User: I have a nanobody designed against a DUF6566 domain-containing protein from Burkholderia.

Target: MHERIECHFDEFDGCEIIVESVQPAPGSTWMANVRVRKDGVESPRRYDFDTEYETSEEAKRAGFEIGRAIVRDINR

Starting nanobody: QLQLVESGGGLVQAGGSMRLSCAASGSISFYIMGWHRQAPGKQRELVAAILLGATLHDDSVKGRFTISRDNTKNTVYLQMNSLKVEDTAVYYCAREGVFPGNKTYWGQGTQVTVSS

Backbone model:
């Protein structure tokens, strides 16, 4: 199995969002793994969502949308 | 304060199906909502979670359980198919706290008992 992982990073509202766009096998759909870090502390739970996307870019965009939702909950 | 009320639990034979519901007293649209379970003598474990249109399921239930939600009713569901005796537990609905110090809001739990 030759999975492909593309890592993306952004800062939003004082938090770091890390999105991994993951293609589990050549030619498969993509998934988005999302992590959030605040003040150097990473969330104790990593959310490896099962939702599938046709492209890495779609997975990336969905991942950041999810990450921003998590950050808004943290900063409420 | 947010209140979560589970329903739909009970006794079911192995191989059967059951749907759990969790009614929230407030909006759940932009929160991670989860179902957890705690079997006798075990720690509470995450079964499934949902945020926006994205879901995840624990490997032990993948393909058998499906989390979903209806934002117009502020309700989260867990459809459980092909039930096994090892699925016997108290099932809790949660609005997930992500970091230490962020509060997780728990329902009271609903018992699911799977008999052989």
């Amino acid at each position: 199995m030759h999975e492909r992982i593309e890592c993306h990073f952004d800062e939003f509202d004082g938090c770091e969002i890390i999105v991994e766009s993951v293609q589990p096998a050549p030619g498969s759909t993509w998934m988005a793994n999302v992590r959030v870090r605040k003040d150097g502390v990473e969330s104790p739970r990593r959310y490896d969502f099962d939702t599938e996307y046709e492209t890495s870019e779609e997975a990336k965009r969905a991942g950041f949308e999810i990450g921003r939702a998590i950050v808004r909950d943290i900063n409420r | 304060q947010l209140q979560l009320v589970e329903s739909g639990g009970g006794l079911v034979q192995a191989g059967g199906s059951m749907r759990l519901s969790c009614a929230a007293s407030g909006s759940i649209s932009f929160y991670i909502m989860g179902w957890h379970r705690q079997a006798p003598g075990k720690q509470r474990e995450l079964v499934a979670a949902i945020l926006l249109g994205a879901t995840l399921h624990d490997d032990s239930v993948k393909g058998r359980f499906t989390i979903s939600r209806d934002n117009t009713k502020n309700t989260v569901y867990l459809q459980m198919n092909s039930l096994k005796v090892e699925d016997t537990a108290v099932y809790y609905c949660a609005r997930e706290g992500v970091f230490p110090g962020n509060k997780t809001y728990w329902g009271q739990g609903t018992q699911v008992t799977v008999s052989s």

How does it sit on the target?

Reply: All structures and outcomes here are computed by a prediction model, with nothing measured in a lab. Numbering is sequential along each chain, not an antibody scheme.

In the binder's CDR2, Leu51, Ala54 and Leu56 cover a hydrophobic patch formed by target Tyr47, Phe49, Ile66 and Ala69, while binder Thr55 and His57 make backbone hydrogen bonds to target Asp50. In CDR1, Tyr31 hydrogen bonds to target Arg76, and Ile32 rests against target Tyr47 and Ile70. In CDR3, Phe99 lies among target residues including Lys38, Glu42, Ser43 and Ile74.

Each variant carries substitutions in the binder and is compared with the parent, meaning the best design so far.

User: What does Asn102Ile do?

Reply: The modelled interface improves. Asn102, in CDR3, only grazes target Asp73 and Ile74, whereas isoleucine settles against Ile74. Pairing two nonpolar side chains probably explains the gain, even though binder Phe99 loses contact with target Val36. This variant becomes the parent.

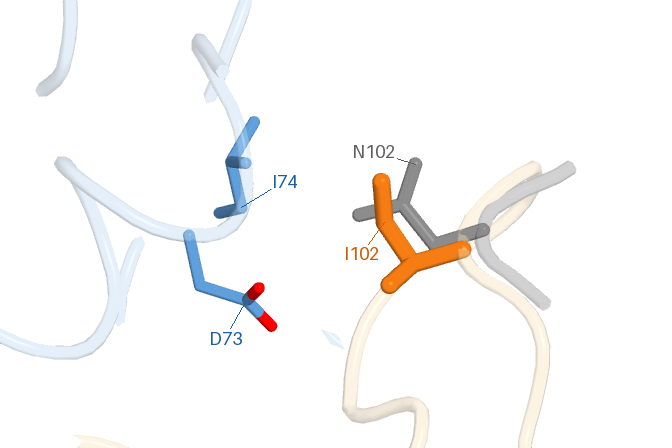
Asn102Ile beside target Asp73 and Ile74, with the old side chain in gray, the new one in orange and target residues in blue. Here and below, any dashes link polar atoms that lie close in one sampled model; the text goes by what most predictions agree on, which may be fewer bonds.

User: And Phe30Gln/Leu56Ile?

Reply: This variant is expected to be a stronger binder, and both substitutions carry forward. Position 30 stays peripheral, with glutamine brushing target Ala69 and Arg76. Ile56 covers target Tyr47 and Phe49, as leucine does. Nearby, target Asp50 gains hydrogen bonds from binder Thr55 and His57 and loses a salt bridge to framework Lys62. CDR2 may be better seated, but neither substitution can be credited alone.

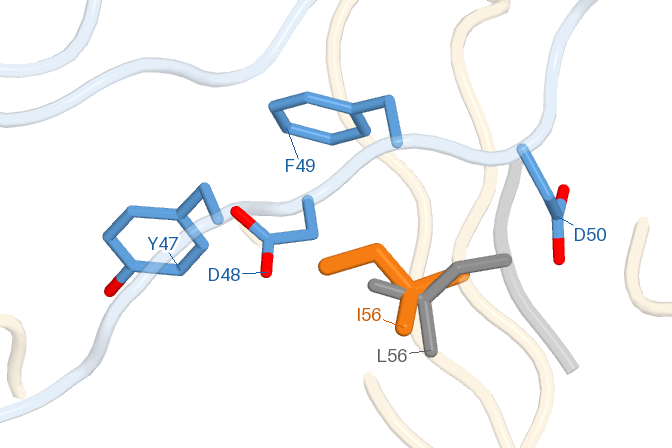
Leu56Ile with target Tyr47, Asp48, Phe49 and Asp50.

User: What happens with Ile56Lys?

Reply: By the model, it is less likely to bind. Lysine lies against target Phe49 and Asp50 but leaves Tyr47. Target Asp50 also trades its newly gained hydrogen bonds for the salt bridge with binder Lys62. A charged side chain seems a poor cover for this aromatic patch.

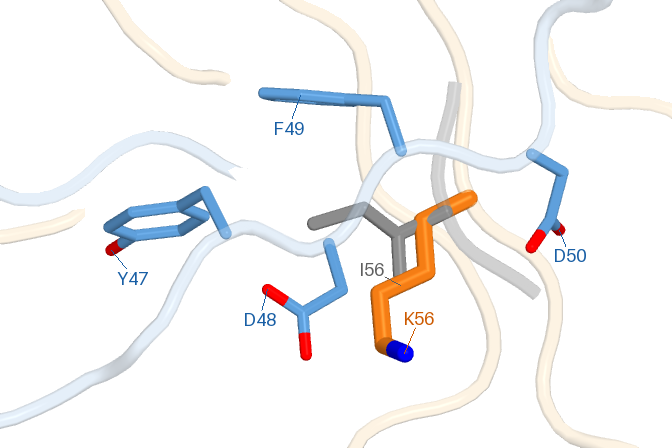
Ile56Lys alongside the target stretch from Tyr47 to Asp50.

User: How does Ile102Arg fare?

Reply: The modelled interface deteriorates. Arginine forms a salt bridge with target Asp73 and a hydrogen bond to its backbone, but gives up the packing against target Ile74. Binder Ile32 also loses target Ile70. Polar bonds must compete with water, so they may not repay the lost hydrophobic contact.

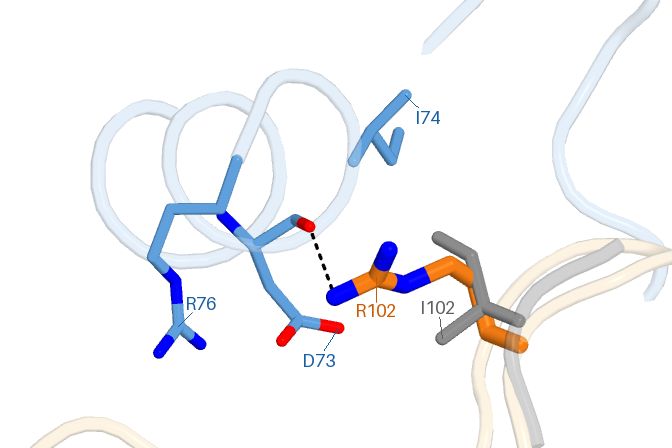
Ile102Arg near target Asp73, Ile74 and Arg76.

User: What about Phe99Ala?

Reply: A weaker binder is expected. The parent's ring reaches target Lys38, Val41, Glu42, Ser43 and Ile74, while alanine only skims target Pro44 and Ile74. A methyl group is presumably too small to span the space between the target's loop and helix.

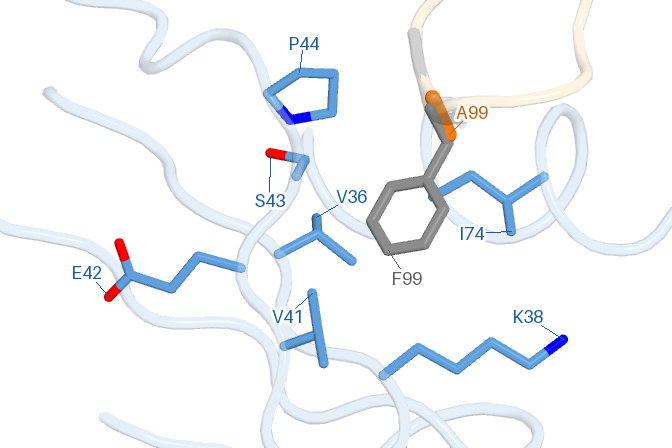
Phe99Ala among target Val36, Lys38, Val41, Glu42, Ser43, Pro44 and Ile74.

User: What does Ile56Arg/Ile102Leu give?

Reply: The model makes this variant less likely to bind. Arg56 keeps contact with target Tyr47 and Phe49 and hydrogen bonds to the target backbone at Arg46 and Asp48. Leu102 rests on target Asp73 and Ile74. However, binder Thr55 and His57 lose hydrogen bonds to target Asp50, which may outweigh the additions. The effects of the two substitutions cannot be separated.

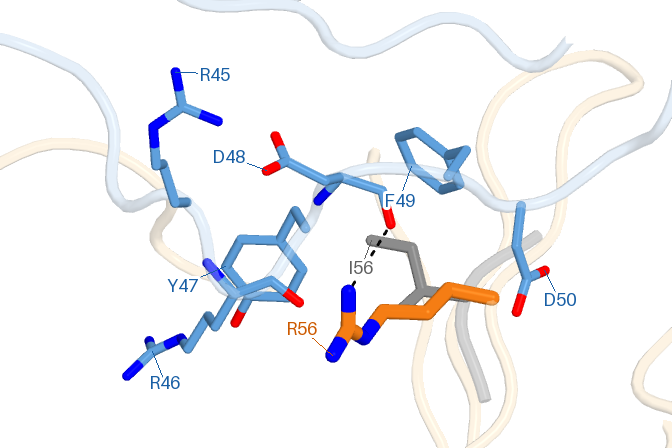
Ile56Arg beside target residues Arg45 through Asp50.

User: And Ala54Ser?

Reply: It is expected to bind more weakly. Serine keeps alanine's contacts with target Phe49 and Ile66 and adds a hydrogen bond to target Tyr53, so the contacts alone don't explain the result. One possibility is that stripping water from a hydroxyl in this nonpolar spot costs more than the bond returns.

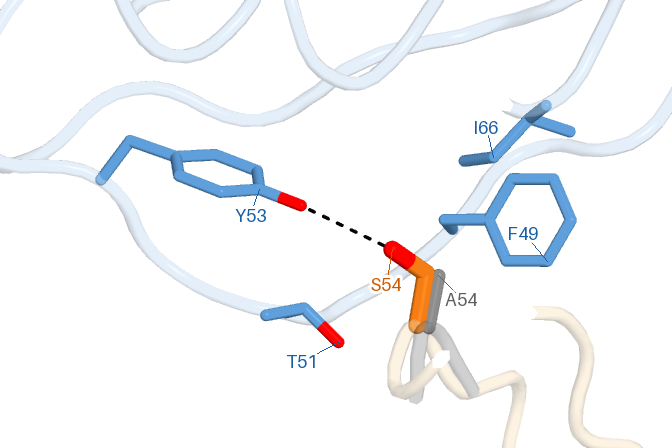
Ala54Ser with target Phe49, Thr51, Tyr53 and Ile66.

User: How about Tyr31Lys/Ile102Tyr?

Reply: The modelled interface deteriorates sharply. The parent's Tyr31 lies against target Asp73 and Arg76. Lysine makes a salt bridge with the former but brings a positive charge close to the latter. Tyr102 stays on target Ile74 and hydrogen bonds to its backbone and to target Lys38, while binder Phe99 loses target Lys38 and Val41. Charge repulsion and a displaced CDR3 could both contribute.

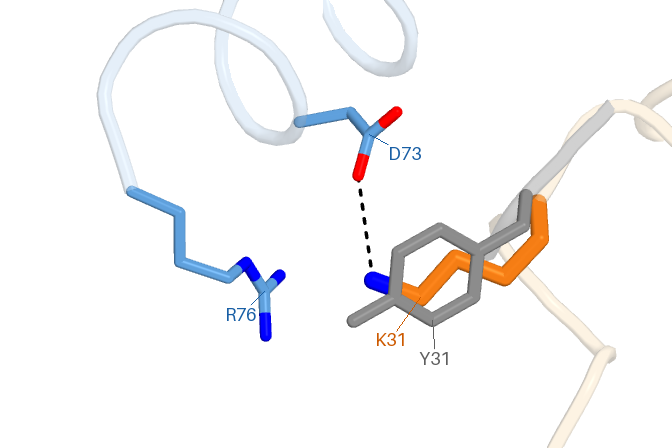
Tyr31Lys next to target Asp73 and Arg76.

User: What is the effect of Ala54Leu?

Reply: Binding becomes less likely, by the model. Leucine retains target Phe49 and Ile66 and extends to Ala62, but binder Leu51 comes away from target Ile70. The extra bulk may shift CDR2. Together with the serine result, this suggests that the site suits a side chain both small and nonpolar.

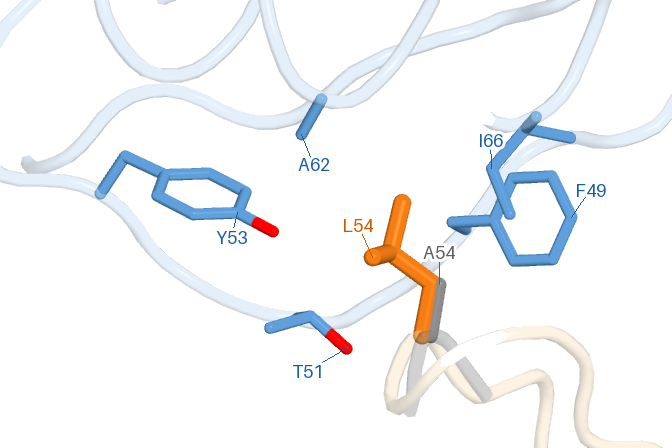
Ala54Leu among target Phe49, Thr51, Tyr53, Ala62 and Ile66.

User: And Ile56Thr?

Reply: This is expected to be a much weaker binder. Threonine keeps target Phe49 and hydrogen bonds to the backbone of target Asp48, but no longer covers Tyr47. It branches like isoleucine yet is shorter and polar, so the nonpolar surface at this position probably matters more than branching alone.

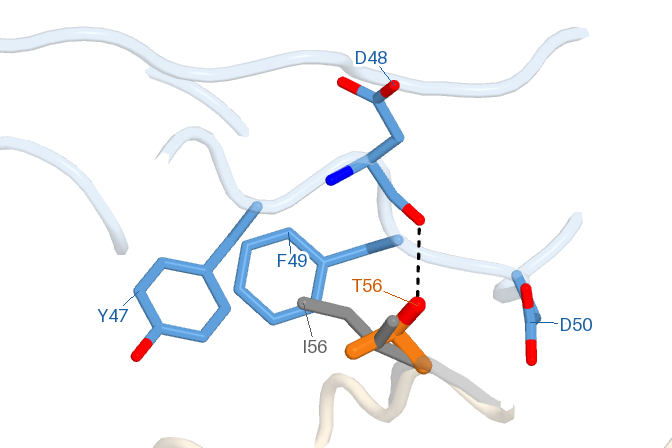
Ile56Thr with target Tyr47, Asp48, Phe49 and Asp50.

User: What does Tyr31Gly do?

Reply: It lowers the modelled likelihood of binding. Glycine has no lasting contact with the target, so the ring's packing against target Asp73 and Arg76 is gone. Binder Arg95 gains a salt bridge to target Asp73 and binder Val98 meets target Ile74, but these apparently cannot replace the tyrosine.

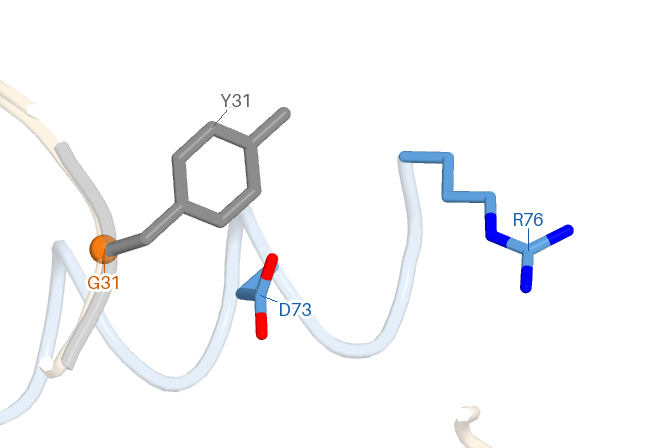
Tyr31Gly beside target Asp73 and Arg76.

User: How does Gln30Asp/Ile102Gly compare?

Reply: The modelled interface gets worse. Asp30 forms a salt bridge with target Arg76, but Gly102 has no side chain to lay on target Ile74. Binder Ile32 also loses target Ile70, and binder Phe99 loses target Lys38. The lost packing plausibly outweighs the charge pair, though the effect of Asp30 alone is unknown.

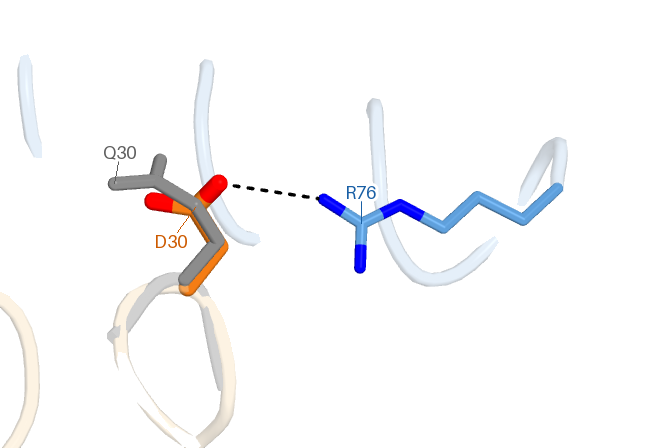
Gln30Asp with target Arg76.

User: What about Ile102Trp?

Reply: By the model, it is far less likely to bind. Tryptophan still touches target Ile74, but its neighbors rearrange. Binder Phe99 leaves target Lys38 and Val41 and picks up Pro44, binder Val98 gains target Ile70 and Ile74, and binder Ile32 loses target Ile70. Phe99 suffers the same losses in the variant containing Tyr102, which suggests that a large ring here crowds CDR3.

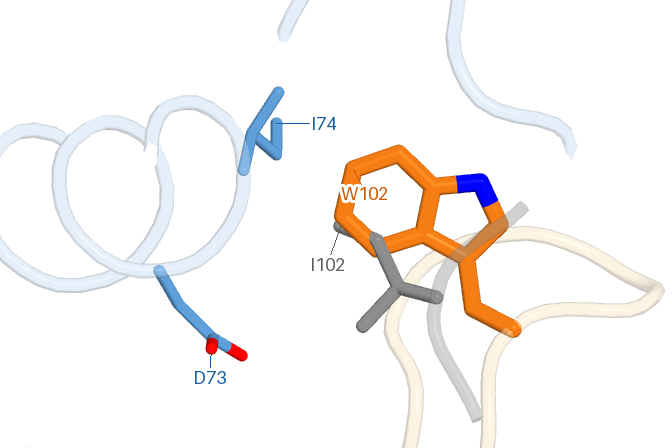
Ile102Trp near target Asp73 and Ile74.

User: And Ala54Leu/Pro100Tyr?

Reply: The pair is expected to weaken binding. Leu54 adds target Thr51 and Ala62 to alanine's contacts, and Tyr100 adds target Val41 while keeping Pro44. Binder Phe99 loses target Glu42. Ala54Leu is already unfavorable alone, so all that follows for Pro100Tyr is that it does not rescue the variant.

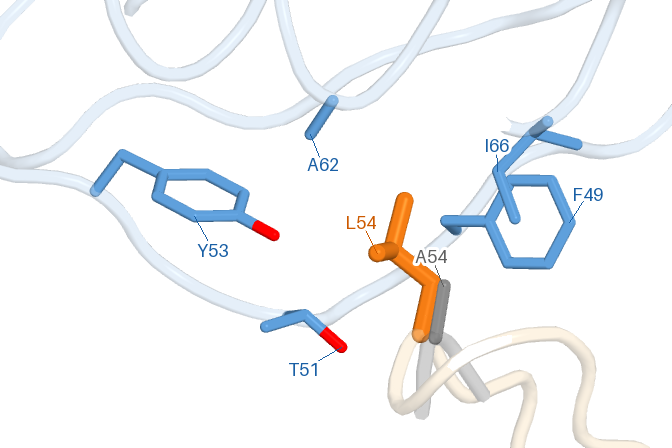
Ala54Leu with target Phe49, Thr51, Tyr53, Ala62 and Ile66.

User: What happens with Ile56Arg/His57Tyr?

Reply: The modelled interface deteriorates greatly. Arg56 bonds to the target backbone at Arg46 and Asp48 and lies on Phe49 and Asp50, leaving target Tyr47 to binder Leu46 and Ala49. Tyr57 keeps the backbone hydrogen bond to target Asp50 but lacks histidine's side-chain bond. Binder Thr55 loses a bond to that aspartate too, while the salt bridge from binder Lys62 returns. Disrupting this network probably contributes, though each substitution's share is unclear.

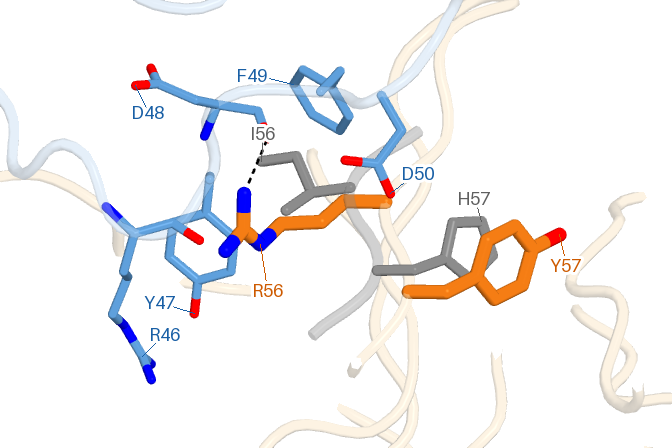
Ile56Arg/His57Tyr along target residues Arg46 through Asp50.

User: How does Leu51Phe fare?

Reply: It is less likely to bind, according to the model. Phenylalanine touches the same target helix residues as leucine: Ile66, Ala69 and Ile70. Binder Val98 gains target Ile70, but binder Ala54 loses target Ile66, so the larger, rigid ring may prop that part of CDR2 away from the helix.

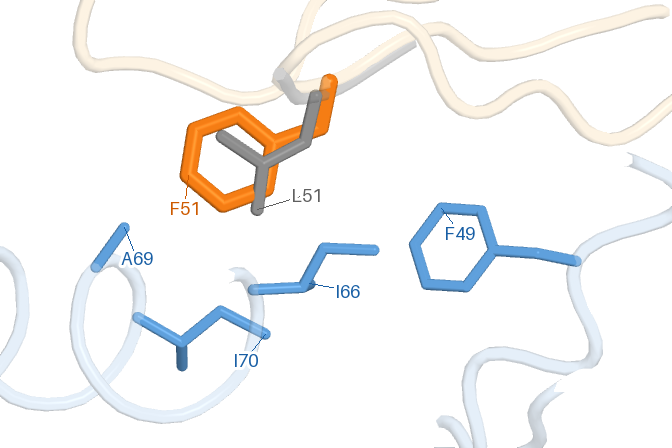
Leu51Phe beside target Phe49, Ile66, Ala69 and Ile70.

User: What about Ile32Leu?

Reply: It is expected to be a stronger binder and becomes the parent. Leucine keeps target Tyr47 and gives up target Ile70, which binder Val98 now covers. Moving the side chain's branch point may let CDR1 and CDR3 fit together better. The Val98 contact also appears in several unfavorable variants, however, so it cannot explain the gain by itself.

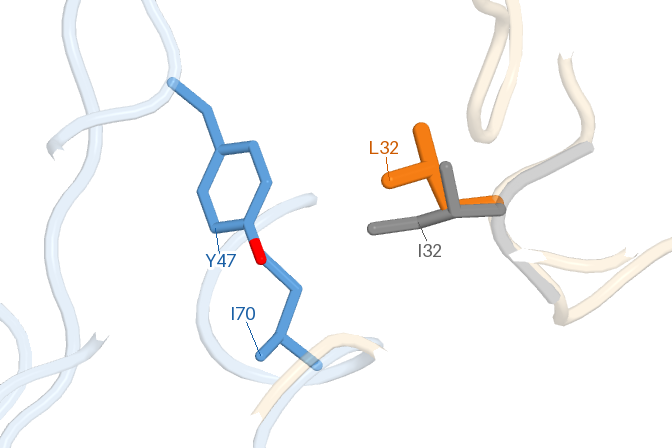
Ile32Leu with target Tyr47 and Ile70.

User: Which design is best overall?

Reply: The variant carrying Phe30Gln/Ile32Leu/Leu56Ile/Asn102Ile. By the model, it is far more likely to bind than the starting design, and its interface is predicted with confidence.

Its sequence is: QLQLVESGGGLVQAGGSMRLSCAASGSISQYLMGWHRQAPGKQRELVAAILLGATIHDDSVKGRFTISRDNTKNTVYLQMNSLKVEDTAVYYCAREGVFPGIKTYWGQGTQVTVSS

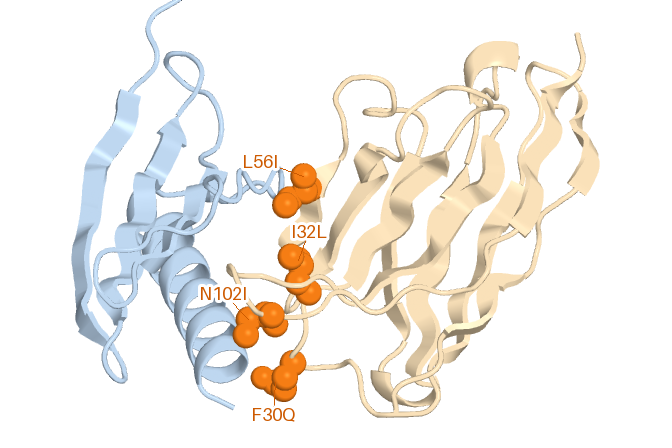
The whole final complex, with the target in pale blue, the binder in pale orange and side chains that differ from the start as orange spheres.

User: What does this target want from a binder?

Reply: The predictions favor nonpolar side chains of closely matched size. In CDR2, that means Ile56 on target Tyr47 and Phe49, a small Ala54 against target Phe49 and Ile66, and Leu51 along the target helix. Beside them, binder Thr55 and His57 supply hydrogen bonds to target Asp50.

In CDR1, they favor Tyr31 against target Asp73 and Arg76, and Leu32 on target Tyr47. In CDR3, they favor the ring of Phe99 between the target's Lys38 to Ser43 loop and Ile74. Isoleucine does best of the residues tried at binder position 102, although its packing on target Ile74 is not among the final design's main contacts.

The predictions argue against polar or charged residues at binder position 56, a hydroxyl or extra bulk at 54, phenylalanine at 51, arginine or a large ring at 102, and removing the rings at 31 or 99. They also disfavor trading existing packing for a new salt bridge or hydrogen bond.